The target is a DUF6388 family protein from Robbsia, and the binder is a nanobody.

Target sequence: MSPEQLAEATRRFLEKNPKIANRIDMAAISDARQHDVSEDETRRFHIERAIGQQARMFNLDPYRYLLRLGVDDPAERERLSDAYDREAAQELGMTLEEYRKPTAAH

Starting nanobody, the first template, numbered sequentially along the chain: EVQLVESGGGVVQPGGSLRLSCVASRISLALSTIAWYRQTPGNQRDWLATIRPDGRPFYADSVKGRFTVSRDNAKNTVYLQMNSLRPEDTALYYCRDRMLNYWGQGTLVTVSS

The predicted pose of the binder on its target:
Amino acid sequence: MSPEQLAEATRRFLEKNPKIANRIDMAAISDARQHDVSEDETRRFHIERAIGQQARMFNLDPYRYLLRLGVDDPAERERLSDAYDREAAQELGMTLEEYRKPTAAH
Amino acid sequence: EVQLVESGGGVVQPGGSLRLSCVASRISLALSTIAWYRQTPGNQRDWLATIRPDGRPFYADSVKGRFTVSRDNAKNTVYLQMNSLRPEDTALYYCRDRMLNYWGQGTLVTVSS
């Protein structure tokens, strides 16, 4: 997925979850003051943590969760998802089916 | 801008160890699948190791048992621990973010007696 698609997925995540967005904003201000760090960097960290937590709640890896948020066309989502997995599986020398198996299978 | 920066390369004797780091600016690596590659002059890049967001690692046969990939999400860093280094491990080493398809500039590892 492109940086523009990731940015759009992030905006939509915050729009759909206004209570989470408010907590992130408050946490970013508090952390910036307490640790004298950039609000923007701290805010970004909290956003990404929250996205990861939501992906787990839907039993999705973060890439599929971000695709659902940032890419409207189901065919494009499937194409991007397949391309991501096919390239990874090919590089690892395994079939796509093997790559997609749950981690518990060993 | 988004950048991946490798570090930890250097000169080491055969049998030695090095730990490479891959640090990102402007993005979190915690959500990404990160891979390590190396390249020698005149050759294509060779895949070495991959680590998924869930922490599951994968290794090329050529480095299995000698190299370990790991992540420290609190430091926004992915590591490649290289042990039992051999002269044929001499190369420029790269990390790659597979989600956004960004590459680092590389860090040089030289293994010489």
């Amino acid at each position: 997925m492109s940086p523009e698609q990731l940015a759009e997925a992030t905006r939509r995540f915050l729009e759909k979850n206004p209570k989470i967005a408010n907590r992130i904003d408050m946490a970013a201000i508090s952390d910036a003051r307490q640790h004298d760090v950039s609000e923007d960097e701290t805010r970004r960290f909290h956003i990404e943590r929250a996205i990861g937590q939501q992906a787990r709640m839907f039993n999705l890896d973060p890439y599929r969760y971000l695709l659902r948020l940032g890419v409207d066309d189901p065919a494009e989502r499937e194409r991007l998802s397949d391309a991501y997995d096919r390239e990874a599986a090919q590089e690892l020398g395994m079939t796509l089916e093997e790559y997609r198996k749950p981690t518990a299978a060993h | 801008e988004v950048q991946l920066v490798e570090s930890g390369g250097g000169v080491v004797q055969p049998g030695g160890s090095l730990r490479l780091s891959c640090v990102a600016s402007r993005i979190s690596l915690a959500l990404s699948t990160i891979a390590w590659y190396r390249q020698t002059p005149g050759n294509q890049r060779d895949w070495l190791a991959t680590i998924r967001p869930d922490g599951r690692p994968f290794y090329a046969d050529s480095v299995k048992g000698r190299f370990t990939v790991s992540r420290d999400n609190a430091k926004n860093t992915v590591y490649l621990q290289m042990n039992s280094l051999r002269p044929e491990d001499t190369a420029l080493y790269y990390c790659r973010d597979r989600m956004l398809n960004y590459w680092g500039q590389g860090t040089l590892v030289t293994v010489s007696s």

Every structure and every effect described here was computed, with the effects judged at the binding interface; none was measured.

## Round 1: S28N

The S28N swap, in the binder's CDR1, was predicted to leave binding about the same. The template had no pose that could be trusted, so the old serine's role was unknown. In the variant's model, N28 lay against F45 of the target, and its backbone hydrogen-bonded to E48. Serine and asparagine are both small, polar and uncharged, which may be why so little changed. The template stayed as it was.

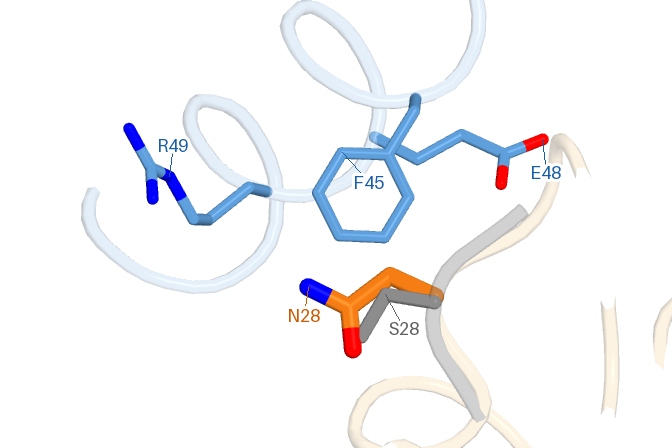
S28N with the old binder laid onto the new pose, near target residues F45, E48 and R49; the old side chain is gray, the new one orange and the target blue. Each close-up shows one of several predicted models, with close polar atoms joined by dashes; the text follows the consensus of the predictions, so the two can differ.

## Round 2: T50P

T50P, in CDR2, was predicted to diminish binding. Neither the threonine nor the proline could be placed reliably against the target, so no contact accounts for the drop. Proline has no side-chain hydroxyl and stiffens the backbone, and either difference could have been costly here. T50 was kept.

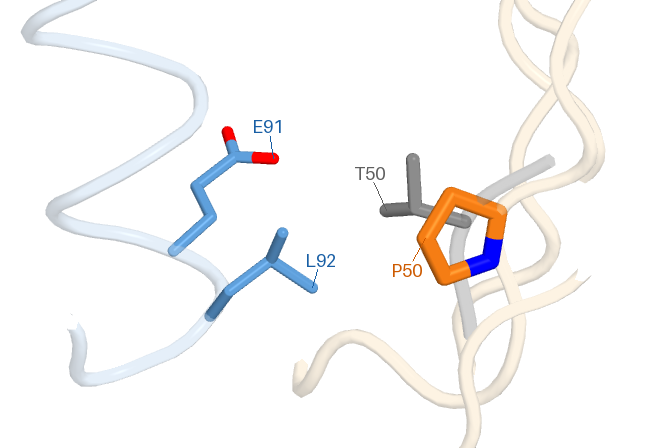
T50P in the binder, near target residues E91 and L92.

## Round 3: L31F + F58L

This round paired L31F in CDR1 with F58L in CDR2, and together they were predicted to diminish binding. All four side chains are greasy, so the pair mostly moved an aromatic ring from one loop to the other. That suggests the placement of the ring mattered, but the models gave no dependable contacts, and the two swaps can't be judged separately. Neither was carried forward.

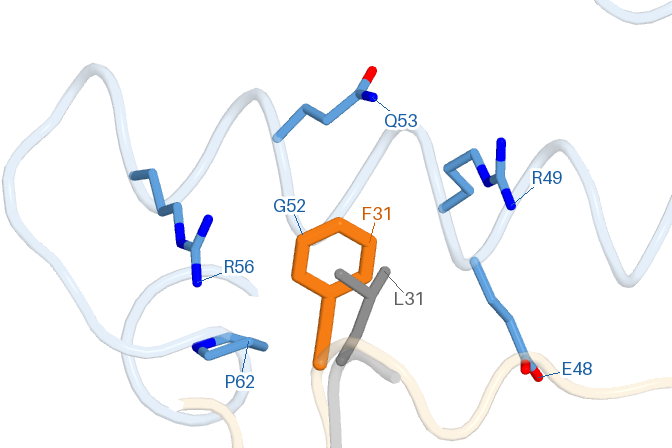
L31F with the old binder laid onto the new pose, near target residues E48, R49, G52, Q53, R56 and P62.

## Round 4: L31K + Y102F

L31K in CDR1 was combined with Y102F in CDR3, and the pair was predicted to diminish binding. The first swap replaced a greasy side chain with a positively charged one; the second removed only a hydroxyl. Losing the greasy surface at position 31 is the larger chemical change and may have mattered more, though the pair leaves this open, and the interface was too uncertain to settle it. The template was unchanged.

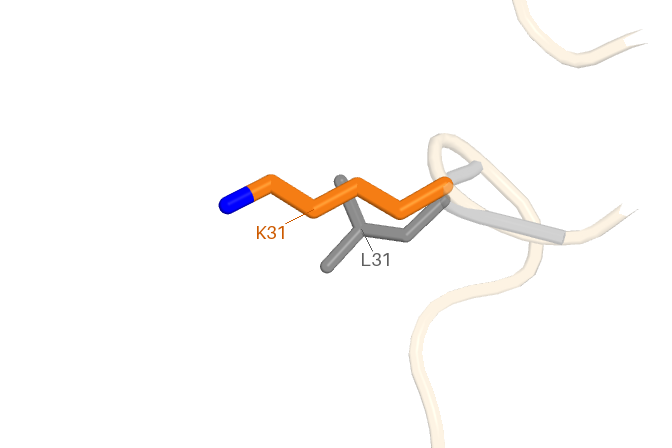
L31K with the old binder laid onto the new pose; no target residue is close enough to be drawn.

## Round 5: D54H + R98Y

Here D54H in CDR2 joined R98Y in CDR3, and binding was predicted to diminish. The pair removed a negative charge from one loop and a positive charge from another. A loss of useful charge is a plausible reason, but with no trustworthy contacts before or after, neither swap can be singled out. Both were dropped.

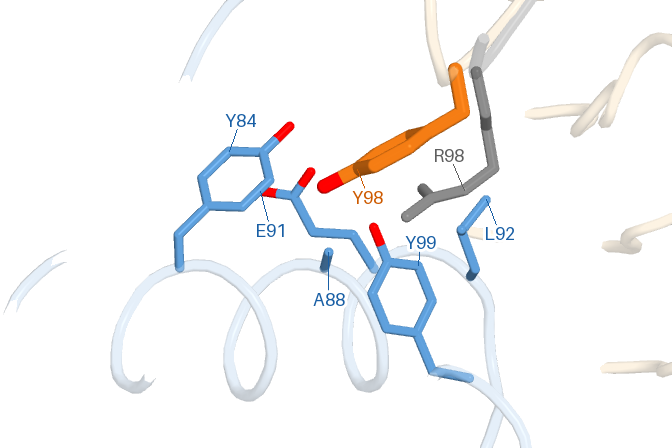
R98Y with the old binder laid onto the new pose, near target residues Y84, A88, E91, L92 and Y99.

## Round 6: R98H

R98H, a single swap in CDR3, was predicted to diminish binding, though with some doubt. Arginine is always positively charged near neutral pH, while histidine usually is not. A weaker charge could explain the result, but the modelled poses were too uncertain to show what either side chain touched. R98 remained in the template.

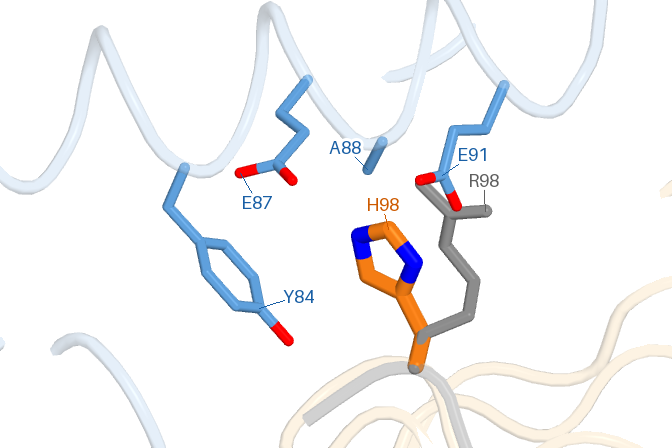
R98H with the old binder laid onto the new pose, near target residues Y84, E87, A88 and E91.

## Round 7: S28N + M99F

S28N returned, this time alongside M99F in CDR3, and the two were predicted to diminish binding. Since S28N alone had changed little, the result points toward the methionine's replacement. Phenylalanine is also greasy but more rigid, and it may have fitted less easily. That remains a guess, because no reliable contact was modelled for either residue. The template kept S28 and M99.

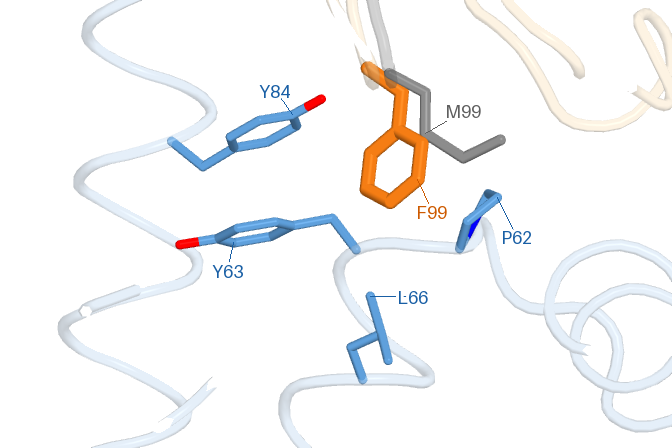
M99F with the old binder laid onto the new pose, near target residues P62, Y63, L66 and Y84.

## Round 8: F58Y

F58Y, in CDR2, was predicted to boost binding greatly. The old phenylalanine had no dependable placement. In the new model, Y58 rested against L92 and M94 of the target, where its ring suits greasy neighbors. Tyrosine keeps that ring and adds a hydroxyl, so the added polarity probably mattered, though the listed contacts don't show how. F58Y was carried forward into the template.

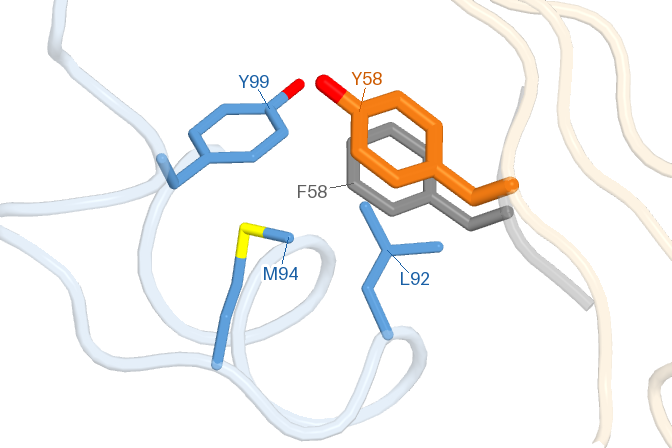
F58Y in the binder, near target residues L92, M94 and Y99.

## Round 9: S28V

S28V was predicted to diminish binding greatly. In the template, S28 now sat against the target's F45 and E48, with a backbone hydrogen bond to E48. V28 instead lay against R49, and the whole pose shifted. The backbone of the binder's R26 lost its hydrogen bond to R44, and L31 exchanged contacts with E48 and I51 for one with G52. V2 and M99 found new neighbors in R44 and P62, but these did not make up the difference. Greasy valine probably suits this polar, charged edge poorly. S28 stayed.

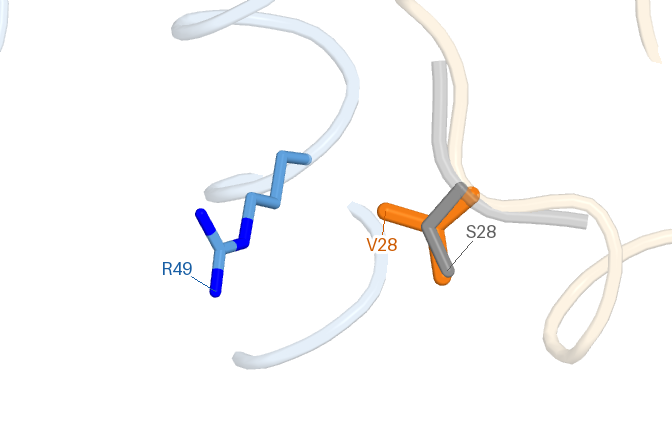
S28V with the old binder laid onto the new pose, near target residue R49.

## Round 10: S28Q + R56Q

S28Q in CDR1 came with R56Q in CDR2, and the pair was predicted to diminish binding greatly. Q28 kept contact with E48 but lost F45 and the backbone hydrogen bond. R56 had hydrogen-bonded to T103 and to the backbone of K101 near the target's tail; Q56 held nothing steadily. New hydrogen bonds from T33 to Y84, and from W47 and T50 to E91, did not rescue the design. The shorter, uncharged glutamine may not replace arginine's reach, but the two swaps can't be separated. Neither was kept.

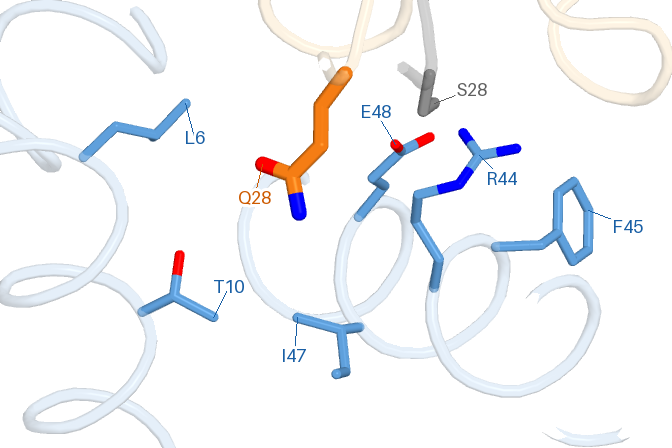
S28Q in the binder, near target residues L6, T10, R44, F45, I47 and E48.

## Round 11: R98K

R98K, in CDR3, was predicted to boost binding. R98 had formed salt bridges with both E87 and E91 and also touched A88. K98 kept the salt bridge with E91 and still lay against E87. Meanwhile T33 gained a hydrogen bond to Y84, and W47 and T50 each gained one to E91, while R26 and S28 lost their backbone hydrogen bonds to the target. Lysine keeps the positive charge that suits these glutamates, and the gains around E91 may outweigh what was lost. R98K joined F58Y in the template.

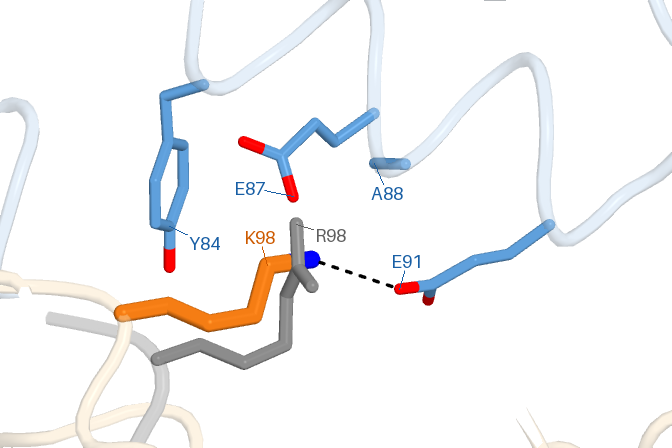
R98K in the binder, near target residues Y84, E87, A88 and E91.

## Round 12: R52I + R56T

Two CDR2 arginines were replaced in this round, by R52I and R56T, and binding was predicted to diminish. R52 had only grazed Y99 and H106, whereas R56 lay against H106 and hydrogen-bonded to its backbone. I52 and T56 made no lasting contact with the target. Y37 gained a hydrogen bond to E91, but W47 and T50 lost theirs. The loss of long, polar side chains beside the target's tail is a likely cause, with the share of each swap unknown. Both arginines remained.

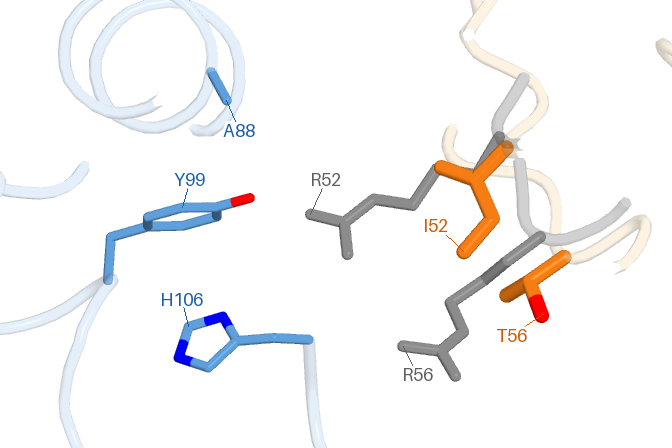
R52I and R56T in the binder, near target residues A88, Y99 and H106.

## Round 13: A30M

A30M, in CDR1, was predicted to diminish binding greatly. A30 had made only slight contact with E48, while M30 spread over F45, E48 and R49. Elsewhere, Y37 gained a hydrogen bond to E91, and Y58 gained contact with H106, including a hydrogen bond to its backbone. The contacts therefore don't explain the fall; the longer side chain may simply be too bulky here. A30 was retained.

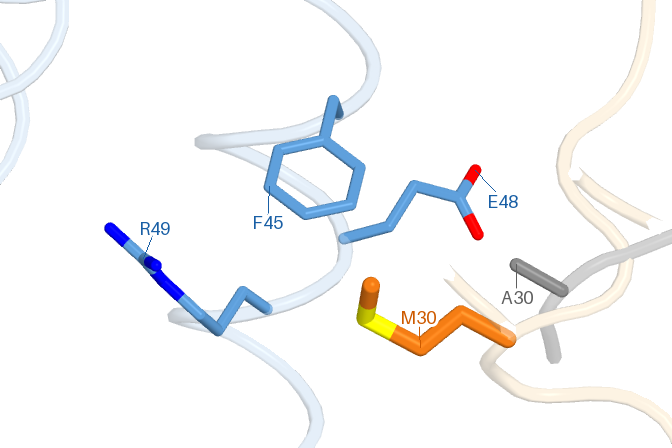
A30M in the binder, near target residues F45, E48 and R49.

## Round 14: L31K + R56Q

L31K and R56Q were tried together and were predicted to diminish binding greatly. In the template, L31 nestled against E48, I51 and P62, and R56 held H106 by contact and by a hydrogen bond to its backbone. With both replaced, the model no longer settled on a reliable pose. A charged lysine is a poor match for I51 and P62, which offers a partial reason, but R56Q may have contributed too. The template did not change.

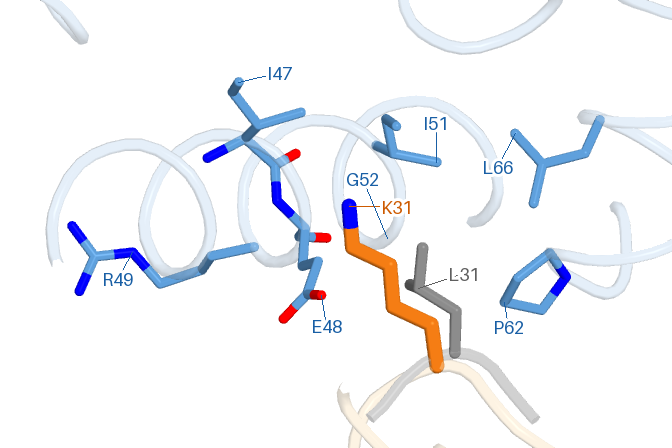
L31K laid onto the template's pose, near target residues I47, E48, R49, I51, G52, P62 and L66.

## Round 15: S28G + P57A

S28G in CDR1 and P57A in CDR2 were together predicted to boost binding. S28 had hydrogen-bonded to E48, while G28 only brushed R44 and E48. Position 57 held no lasting target contact before or after. The gains lay elsewhere: L31 reached L66, Y58 hydrogen-bonded to E91, and A74, in the framework, met F45. Removing a side chain at 28 may have let the binder settle more closely, but the credit can't be divided. Both swaps entered the template, alongside F58Y and R98K.

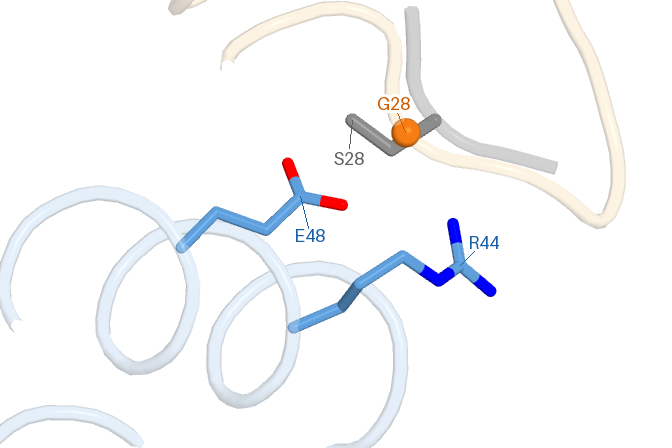
S28G in the binder, near target residues R44 and E48.

## Round 16: L29H + A30G

L29H and A30G, neighbors in CDR1, were predicted to diminish binding greatly as a pair. L29 had scarcely met E48, and A30 had lain against it; H29 and G30 both hydrogen-bonded to E48 through their backbones. Yet the pose shifted, and L31 lost L66, T50 lost its hydrogen bond to E91, and R56 lost its bond to the backbone of H106. Glycine's flexibility may have loosened the loop, though histidine could equally be involved. Neither swap was kept.

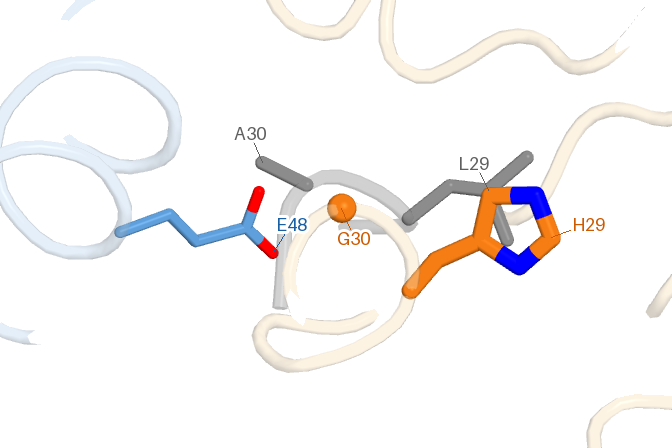
L29H and A30G in the binder, near target residue E48.

## The final design

The best design overall was the template from round 15, carrying S28G, P57A, F58Y and R98K. It was predicted to bind far better than the starting nanobody, with a confidently modelled interface.

Final nanobody: EVQLVESGGGVVQPGGSLRLSCVASRIGLALSTIAWYRQTPGNQRDWLATIRPDGRAYYADSVKGRFTVSRDNAKNTVYLQMNSLRPEDTALYYCRDKMLNYWGQGTLVTVSS

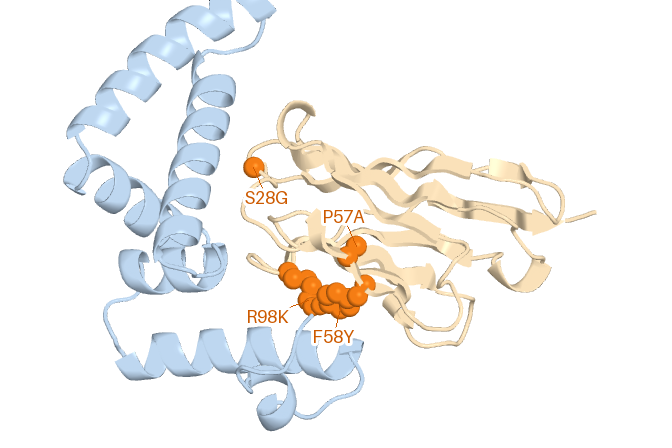
The whole final complex, with the target pale blue, the binder pale orange, and the changed side chains at positions 28, 57, 58 and 98 shown as orange spheres.

## What this target wants from a binder

The predictions favor a binder that answers the target's acidic helix face, E87 and E91, with positive charge and hydrogen bonds. In the final model, R96 pairs with E87 and K98 with E91. Position 98 should carry a positive charge: lysine was favored over arginine, while histidine was probably worse, and tyrosine was worse in a pair. T50 also hydrogen-bonds to E91, and proline there was unfavorable.

Position 58 wants tyrosine, whose ring lies against L92 and whose hydrogen bond reaches E91. Phenylalanine lacks the hydroxyl and was predicted to be much weaker.

The greasy patch needs greasy partners. L31 meets I51, P62 and L66, while M99 and L100 cover M1 and L6. Lysine at 31 fell short in two different pairs, and phenylalanine at 31 or 99 also fared worse, though never tested alone.

Near E48, small residues are the safer choice. Glycine at 28 came with a gain, shared with P57A; asparagine alone was neutral, and valine was strongly unfavorable. At 30, alanine was favored over methionine, and glycine failed alongside L29H.

Arginine at 56 is worth keeping for its hydrogen bond to the backbone of H106. Every replacement there came with a predicted loss, though always in company with another swap. Above all, extra contacts alone are a poor guide: A30M gained several and was still predicted to bind far less well.